# Designing a minibinder for a DUF3443 family protein

The target was a DUF3443 family protein from Azorhizobium caulinodans, possibly a single domain of it.

Target sequence: MPGPPLARPPTFNNGIVIDLPAPAGPGAREVHGTLTFGVGTAGNNQLGRAHLLPLRPDGRFTTLYKGQTITDSYIDSGTESYIFTDPALPRCARVNWAYCMAPETSLQAAVSGGNAAPVDVRFRVGNFEAIRDLKLGAVAGAAVAANGGRSEFVWGAPFFMGRRVSVLIQGMSPPGQPDIKGPLYAFTP

Starting binder sequence: MNIYDDFDPDDDDDDDDDNQVEIKIFGGYALLVELPDKPKTVFVSLFKTELKDLIKKFEESKS

Structure prediction before any mutation:
């Protein structure tokens, strides 16, 4: 006998949430965290007060950095460093395509997508040669110069360190929140 | 005031989340994901195709 309509099962196919700790000191060989399936579908994957960054269909968005407007920037967990052009930052002596800040320094850029207001994002830039020499595989401050000084900004794996990042698949929304629709990233500052 | 029995167990810190897995990042960019009853999976990047494939593998591990 059919009863009342079945409760909707939680959906775990609309996206993911990545939660990684900040590495200690200049970094670690590895860090451990969690990946949660679904966005807004359970108690452990709610957006909360995360900042929303809508993406174009190709995953790109705008970064504003020191008077540069980079309209084709992107987030990529598969890139080991930040990539951007800043002639004011000191280059490493041996690895001269990378930045070597001493001490490790907090910098800031703004990101925006769609009609969303820009959001300030702090990130760190340290000593790329020390990171490589110590074989650190999980760092907050690895950064390199864009090839040929191109206007480029890649938010690589260091962006994820100490940060909760939600990824919503194109066309998908959290349950009951149809105005929030992927593709987008959501993150805590 | 709560007027019904509180069904929340005392050891809520052991709440197994069927939709959550451990990961690690190593080598600067590689993401190791451990799904139940699946070989460990290494992801270099979480672009659209890899993300959809990961979610599909997770759903299969729950069937």
């Amino acid at each position: 006998m059919p009863g009342p309509p079945l409760a909707r099962p939680p959906t775990f196919n609309n996206g993911i949430v990545i939660d990684l700790p900040a590495p200690a000191g200049p970094g670690a060989r590895e860090v451990h965290g969690t990946l949660t399936f679904g966005v807004g579908t359970a108690g452990n994957n709610q957006l909360g007060r995360a900042h929303l960054l809508p993406l174009r269909p190709d995953g790109r968005f705008t970064t504003l950095y020191k008077g540069q407007t980079i309209t084709d920037s992107y987030i990529d967990s598969g890139t080991e460093s930040y990539i951007f052009t800043d002639p004011a930052l000191p280059r490493c002596a041996r690895v001269n395509w990378a930045y070597c800040m001493a001490p490790e320094t907090s910098l800031q850029a703004a990101v925006s997508g769609g009609n969303a207001a820009p959001v300030d994002v702090r990130f760190r830039v340290g000593n790329f040669e020390a990171i490589r020499d110590l074989k650190l595989g999980a760092v907050a401050g690895a950064a390199v110069a864009a090839n040929g000084g191109r206007s480029e900004f890649v938010w690589g794996a260091p962006f994820f360190m100490g940060r909760r990042v939600s990824v919503l698949i194109q066309g998908m929304s959290p349950p009951g929140q149809p105005d929030i629709k992927g593709p987008l990233y959501a993150f805590t500052p | 005031m709560n007027i019904y029995d509180d069904f929340d167990p005392d050891d809520d810190d052991d709440d197994d989340d069927d939709n959550q897995v451990e990961i690690k990042i190593f080598g600067g960019y590689a993401l190791l994901v451990e799904l139940p009853d699946k070989p460990k999976t290494v992801f270099v990047s979480l672009f659209k195709t890899e993300l959809k494939d990961l979610i599909k593998k997770f759903e299969e591990s729950k069937s």

All structures and binding outcomes here were computed from models, and none was measured.

## Trial 1: E22R + F47L + F58E

E22R + F47L + F58E made the starting binder far less likely to bind, by the model, so it remained the incumbent, the best design so far. In the binder's helix, F58 had rested against target F12 and F37, whereas E58 found no lasting partner. Binder loop residue F47 had lain against target D76, but L47 only grazed target I18 and S77. Position 22 hardly met the target in either form. Putting a charge beside two aromatic rings was probably costly, although that change was not tested alone.

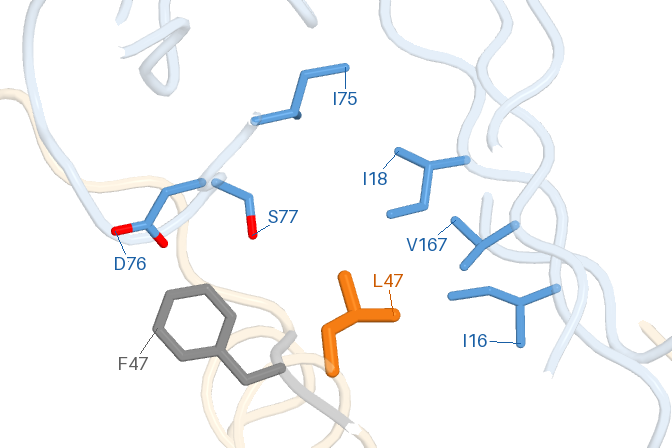
F47L near target I18, D76 and S77, with the old side chain gray, the new one orange and target residues blue. Each close-up shows one of several predicted models, with close polar atoms joined by dashes; the text goes by what most predictions agree on, which may be fewer bonds.

## Trial 2: P39L + F58W

With P39L + F58W, computed binding went down, and the incumbent stayed. Binder W58 kept the contacts with target F12 and F37, while loop position 39 lay off the interface before and after. Elsewhere, binder S45 lost its hydrogen bond to target D76, and binder F47 shifted toward target L55 and P183. Removing a proline may have altered the loop's shape, but the contacts did not settle the cause.

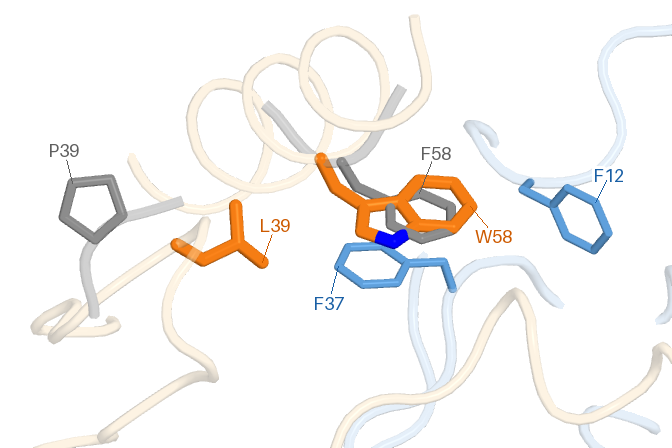
F58W and P39L, shown with target F12 and F37.

## Trial 3: L54M + F58L

L54M + F58L ranked far worse and was discarded. In the incumbent's helix, L54 had touched target L35 and F37, and F58 had covered target F12 and F37. The variant could not be placed reliably on the target, so its contacts were unknown. A more flexible chain at 54 and a smaller one at 58 may have fitted this hydrophobic patch poorly.

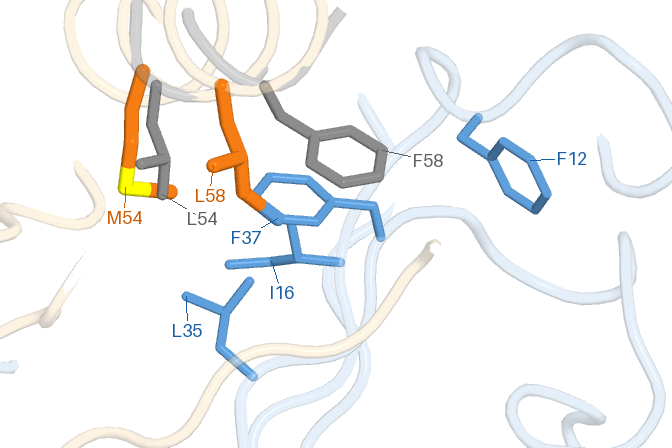
L54M and F58L with target F12, I16, L35 and F37.

## Trial 4: D16L + I25Y + F58W

D16L + I25Y + F58W was predicted to bind more tightly and became the incumbent. At the end of the binder's first strand, Y25 preserved the backbone pairing with target V31 and the contacts with target A138 and M161, while trading target L20 for A157. Binder W58 again met target F12 and F37, and L16, in a loop, just brushed target T34.

The larger rings may have buried more hydrophobic surface. However, F58W had also appeared in a losing design, and no single change could be credited.

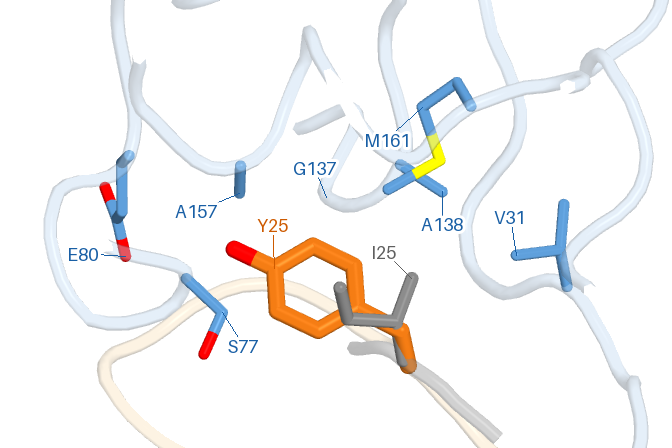
I25Y among target V31, A138, A157 and M161.

## Trial 5: Q20H + F26N + Y29N

Computed binding was essentially unchanged by Q20H + F26N + Y29N, and the changes were not kept. On the binder's first strand, H20 touched target T34 and T36 but lacked the hydrogen bond from Q20 to T36. In the following loop, N26 added a hydrogen bond to target E30, which F26 had only leaned against, while N29 loosened the contact with target G78. Gains and losses may have cancelled.

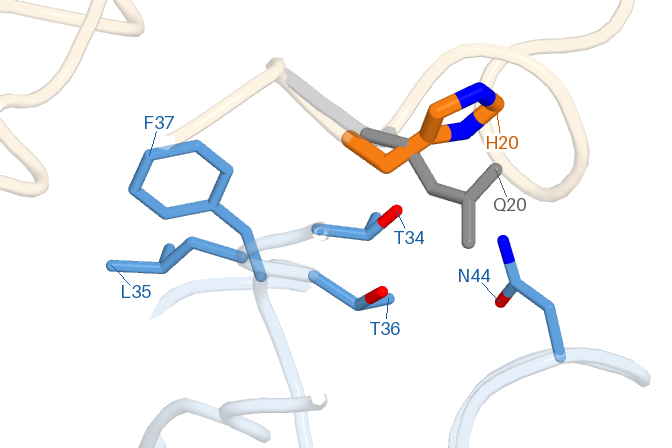
Q20H beside target T34, L35 and T36.

## Trial 6: N19M + Q20M

N19M + Q20M underperformed the incumbent in silico and was dropped. Just before the binder's first strand, N19 had hydrogen-bonded to target N44 and to the backbone of target F37. M19 retained the backbone-to-backbone pairing and touched target F12 and A42, but those other bonds disappeared. Binder M20 likewise lost the bond to target T36. Methionine cannot reproduce an amide's hydrogen bonds, which probably mattered along this polar edge.

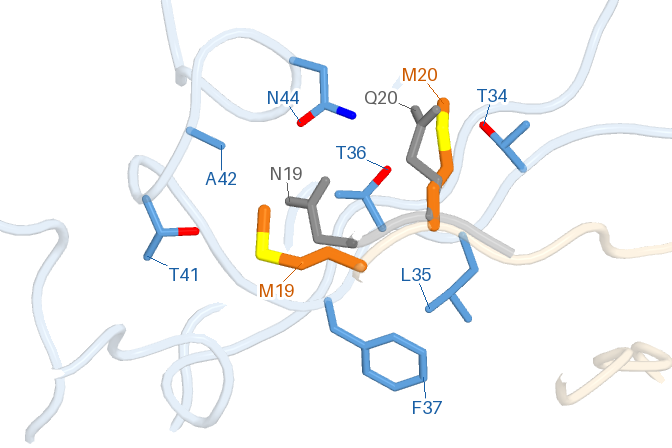
N19M and Q20M near target T34, T36, F37, A42 and N44.

## Trial 7: L31F + K48D

L31F + K48D ranked better and took over as the incumbent. On the binder's second strand, L31 had scarcely reached target I18 and L20. F31 settled against target L20, S77, A157 and F160, apparently filling a largely hydrophobic space. In the binder's helix, K48 had only skimmed target Q170, whereas D48 contacted target I169 and Q170 and hydrogen-bonded to the Q170 backbone. Either change, or both, could have supplied the gain.

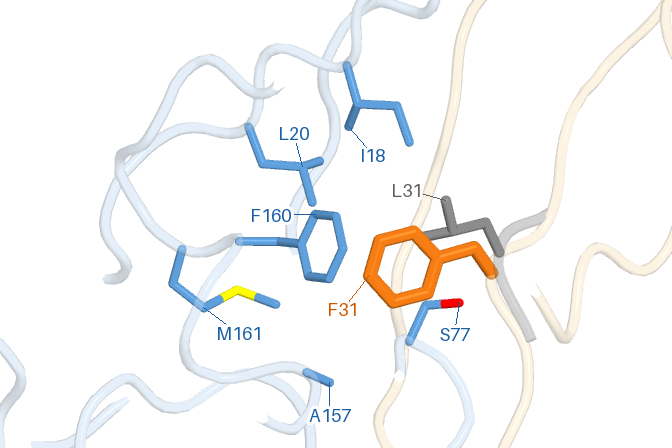
L31F among target I18, L20, S77, A157 and F160.

## Trial 8: Y25R + F26N + V44Q

The model rated Y25R + F26N + V44Q about as likely to bind as the incumbent, which was retained. Binder R25 gave up target A138 and A157, but kept target V31 and M161 and hydrogen-bonded to the backbone of target S77. Binder N26 again bonded to target E30, while Q44, in a binder loop, lost the backbone pairing with target G78. Arginine's long stem and polar tip may have compensated for the missing ring.

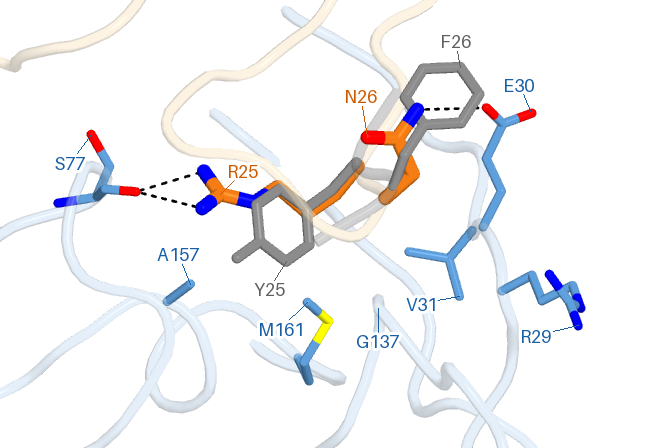
Y25R and F26N with target E30, V31, S77 and M161.

## Trial 9: I23L + K24S

I23L + K24S left predicted binding level, so the incumbent stood. In the middle of the binder's first strand, L23 kept the backbone pairing with target G33 and the contacts with target I18, T34 and L35, and also reached target L20. Binder S24 hydrogen-bonded to target H32, where K24 had simply rested. Leucine matches isoleucine in size and hydrophobicity, which probably made the exchange easy.

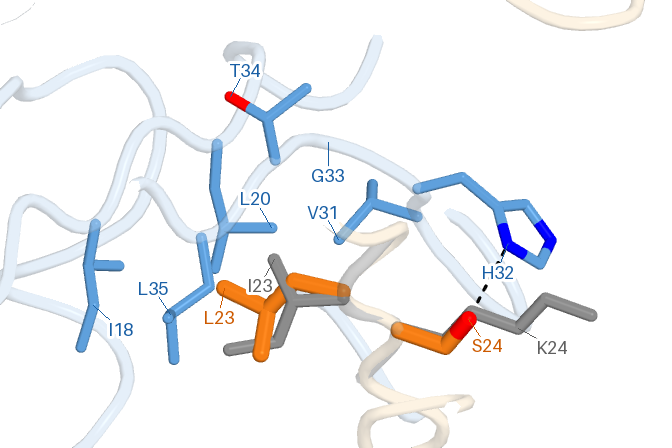
I23L and K24S alongside target I18, L20, H32, G33 and L35.

## Trial 10: I23L + F26D

I23L + F26D performed on a par with the incumbent in silico and was set aside. Binder L23 made the same contacts as in the previous trial. Binder D26 still touched target E30, as F26 had. Neighboring acids might be expected to repel, but no net penalty appeared, perhaps because this loop position was open to solvent.

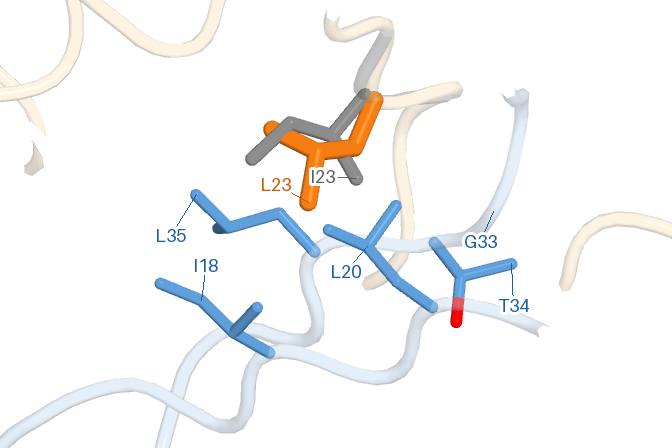
I23L with target I18, L20, G33, T34 and L35.

## Trial 11: Q20N + I23F

Q20N + I23F was predicted to bind more weakly and was not adopted. The shorter binder N20 touched target T36 without hydrogen-bonding to it. Binder F23 reached the same target residues as L23 had, but binder V21 lost target L35 and binder F31 lost target L20. The ring may have crowded these neighbors, although the missing hydrogen bond could also have contributed.

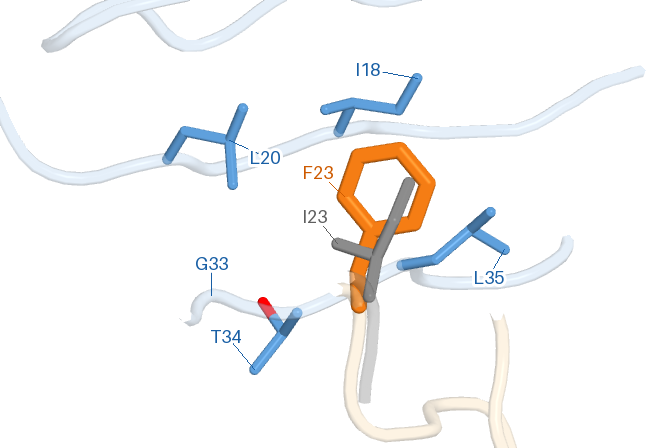
I23F next to target I18, L20, T34 and L35.

## Trial 12: I23Y + K52W + W58Y

Computed binding fell steeply with I23Y + K52W + W58Y, leaving the incumbent in place. Binder Y23 sat among target I18, L20, T34 and L35, bringing bulk and a hydroxyl into mostly nonpolar surroundings. In the binder's helix, W52 kept target I169 and added target G3 and P4, while Y58 still met target F12 and F37. Binder F31 and L51 lost target A157 and V167, respectively. Crowding at 23 would fit the previous trial, but the contacts did not explain the size of the fall.

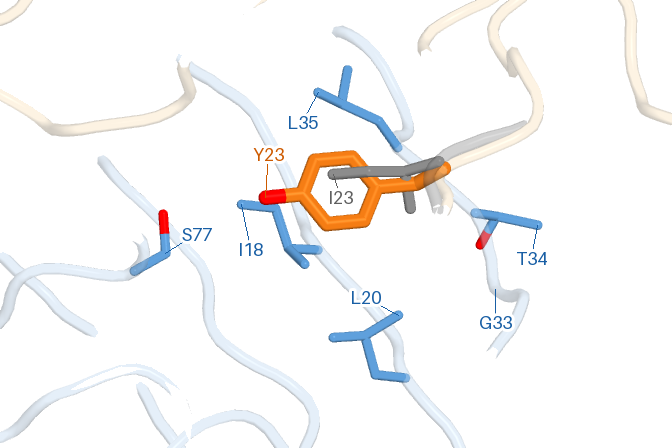
I23Y near target I18, L20, L35 and S77.

## Trial 13: D18E + I23L

D18E + I23L ranked alongside the incumbent and did not replace it. Binder loop position 18 had no persistent target partner with either acid, and L23 again touched target I18, L20, T34 and L35. This came close to testing I23L alone and suggested that leucine and isoleucine were interchangeable there.

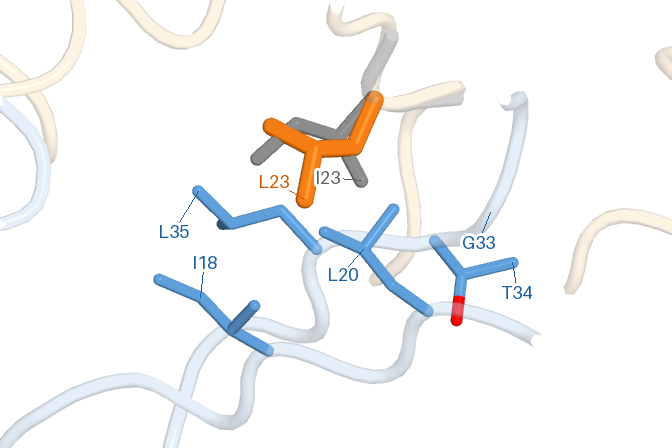
I23L amid target I18, L20, G33, T34 and L35.

## Trial 14: Y25M + V44I + L46D

By the model, Y25M + V44I + L46D was less likely to bind, and it was rejected. Binder M25 kept the same partners as Y25. Binder I44 gained contact with target I18 and F160 but lost the backbone pairing with target G78. The clearest difference lay in the loop before the binder's helix, where L46 had nestled against target F160, V167 and Y185, and D46 engaged nothing consistently. A carboxylate was probably a poor match for that hydrophobic surface.

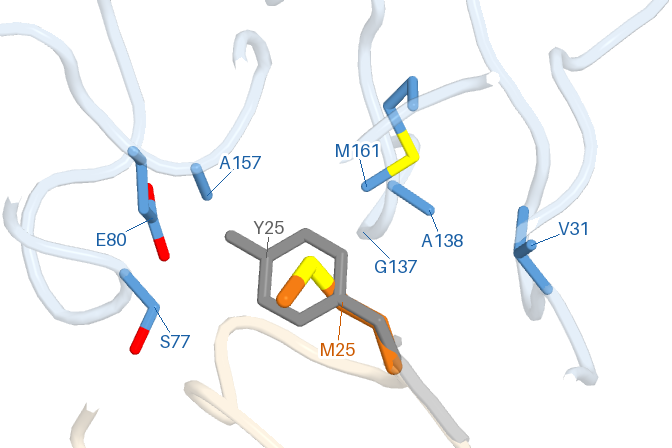
Y25M with target V31, A138, A157 and M161.

## Trial 15: F31I + L46F + K52R

F31I + L46F + K52R made no clear difference to computed binding, and the incumbent was kept. Of the partners of binder F31, the smaller I31 retained only target S77. Binder F46 occupied a different spot from L46, against target L55, D58, G59 and P183, with a backbone hydrogen bond to target Y185. Binder R52 kept target I169 and added a bond to the backbone of target Q170. These new contacts may have offset the losses at 31.

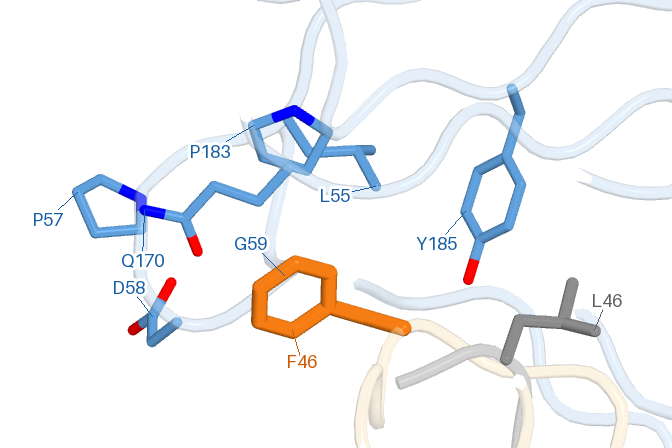
L46F near target L55, D58, G59, P183 and Y185, with the old binder laid onto the new pose.

## Trial 16: Y25W + I55L

Y25W + I55L was predicted to bind far more weakly and was discarded. Binder W25 kept the partners of Y25 and added a hydrogen bond to the backbone of target G137. In the binder's helix, L55 kept target N13 and F37 and added target I169. Yet binder F31 lost target A157, binder L46 lost target V167, and binder G28 lost its bond to target E80. Either the bulkier ring or the reshaped helix residue may have disturbed the fit, though the contacts did not account for so large a drop.

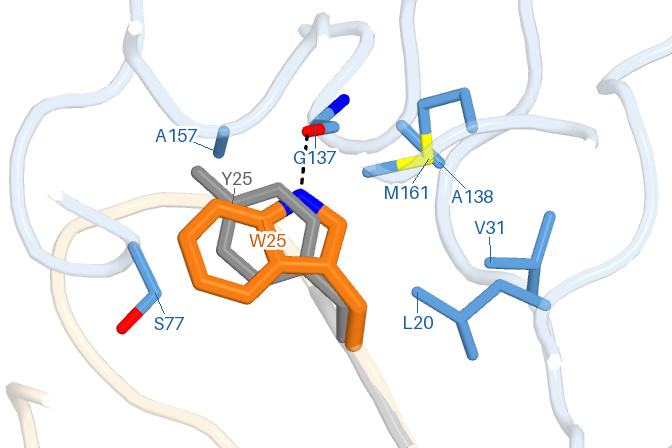
Y25W among target V31, G137, A138, A157 and M161.

## The final design

The best design came from trial 7 and carried D16L + I25Y + L31F + K48D + F58W. It outperformed the starting binder in silico, and its interface was modelled with confidence.

Final binder sequence: MNIYDDFDPDDDDDDLDDNQVEIKYFGGYAFLVELPDKPKTVFVSLFDTELKDLIKKWEESKS

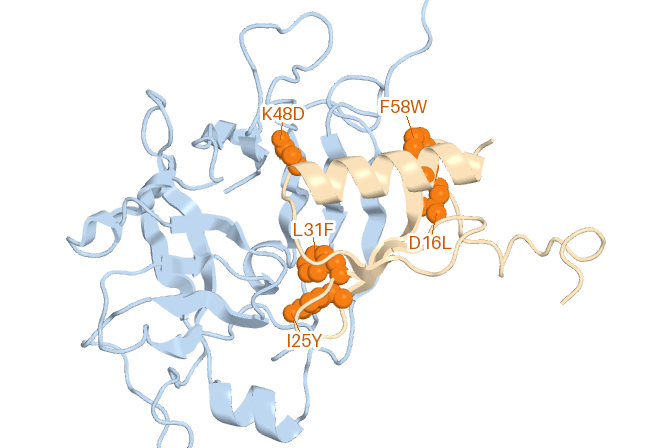
The whole final complex, with the target pale blue, the binder pale orange and the side chains that differ from the start as orange spheres.

## What this target wants from a binder

The predictions favored a binder strand whose backbone paired, through positions 19, 21, 23 and 25, with target F37, L35, G33 and V31. Hydrogen-bonding side chains suited its beginning, with binder N19 reaching target N44 and binder Q20 reaching target T36, although histidine at 20 was tolerated. Binder position 23 suited isoleucine or leucine. Tyrosine at 25 and phenylalanine at 31 covered the region around target A157, F160 and M161, though arginine at 25 and isoleucine at 31 held level alongside other changes.

Farther along the binder, the models favored a hydrophobic residue at 46, with D48 beside target Q170. Binder L51, L54 and I55 lined the helix face against target I16, F37, V167 and I169, and tryptophan or phenylalanine at 58 covered target F12 and F37.

The predictions argued against aromatic rings at binder position 23, tryptophan at 25, acids at 46 or 58, and methionines at 19 and 20. Designs with leucine or tyrosine at 58, or methionine at 25, also fared worse. Because every trial combined changes, these preferences remained inferences, and added contacts alone did not guarantee better predicted binding.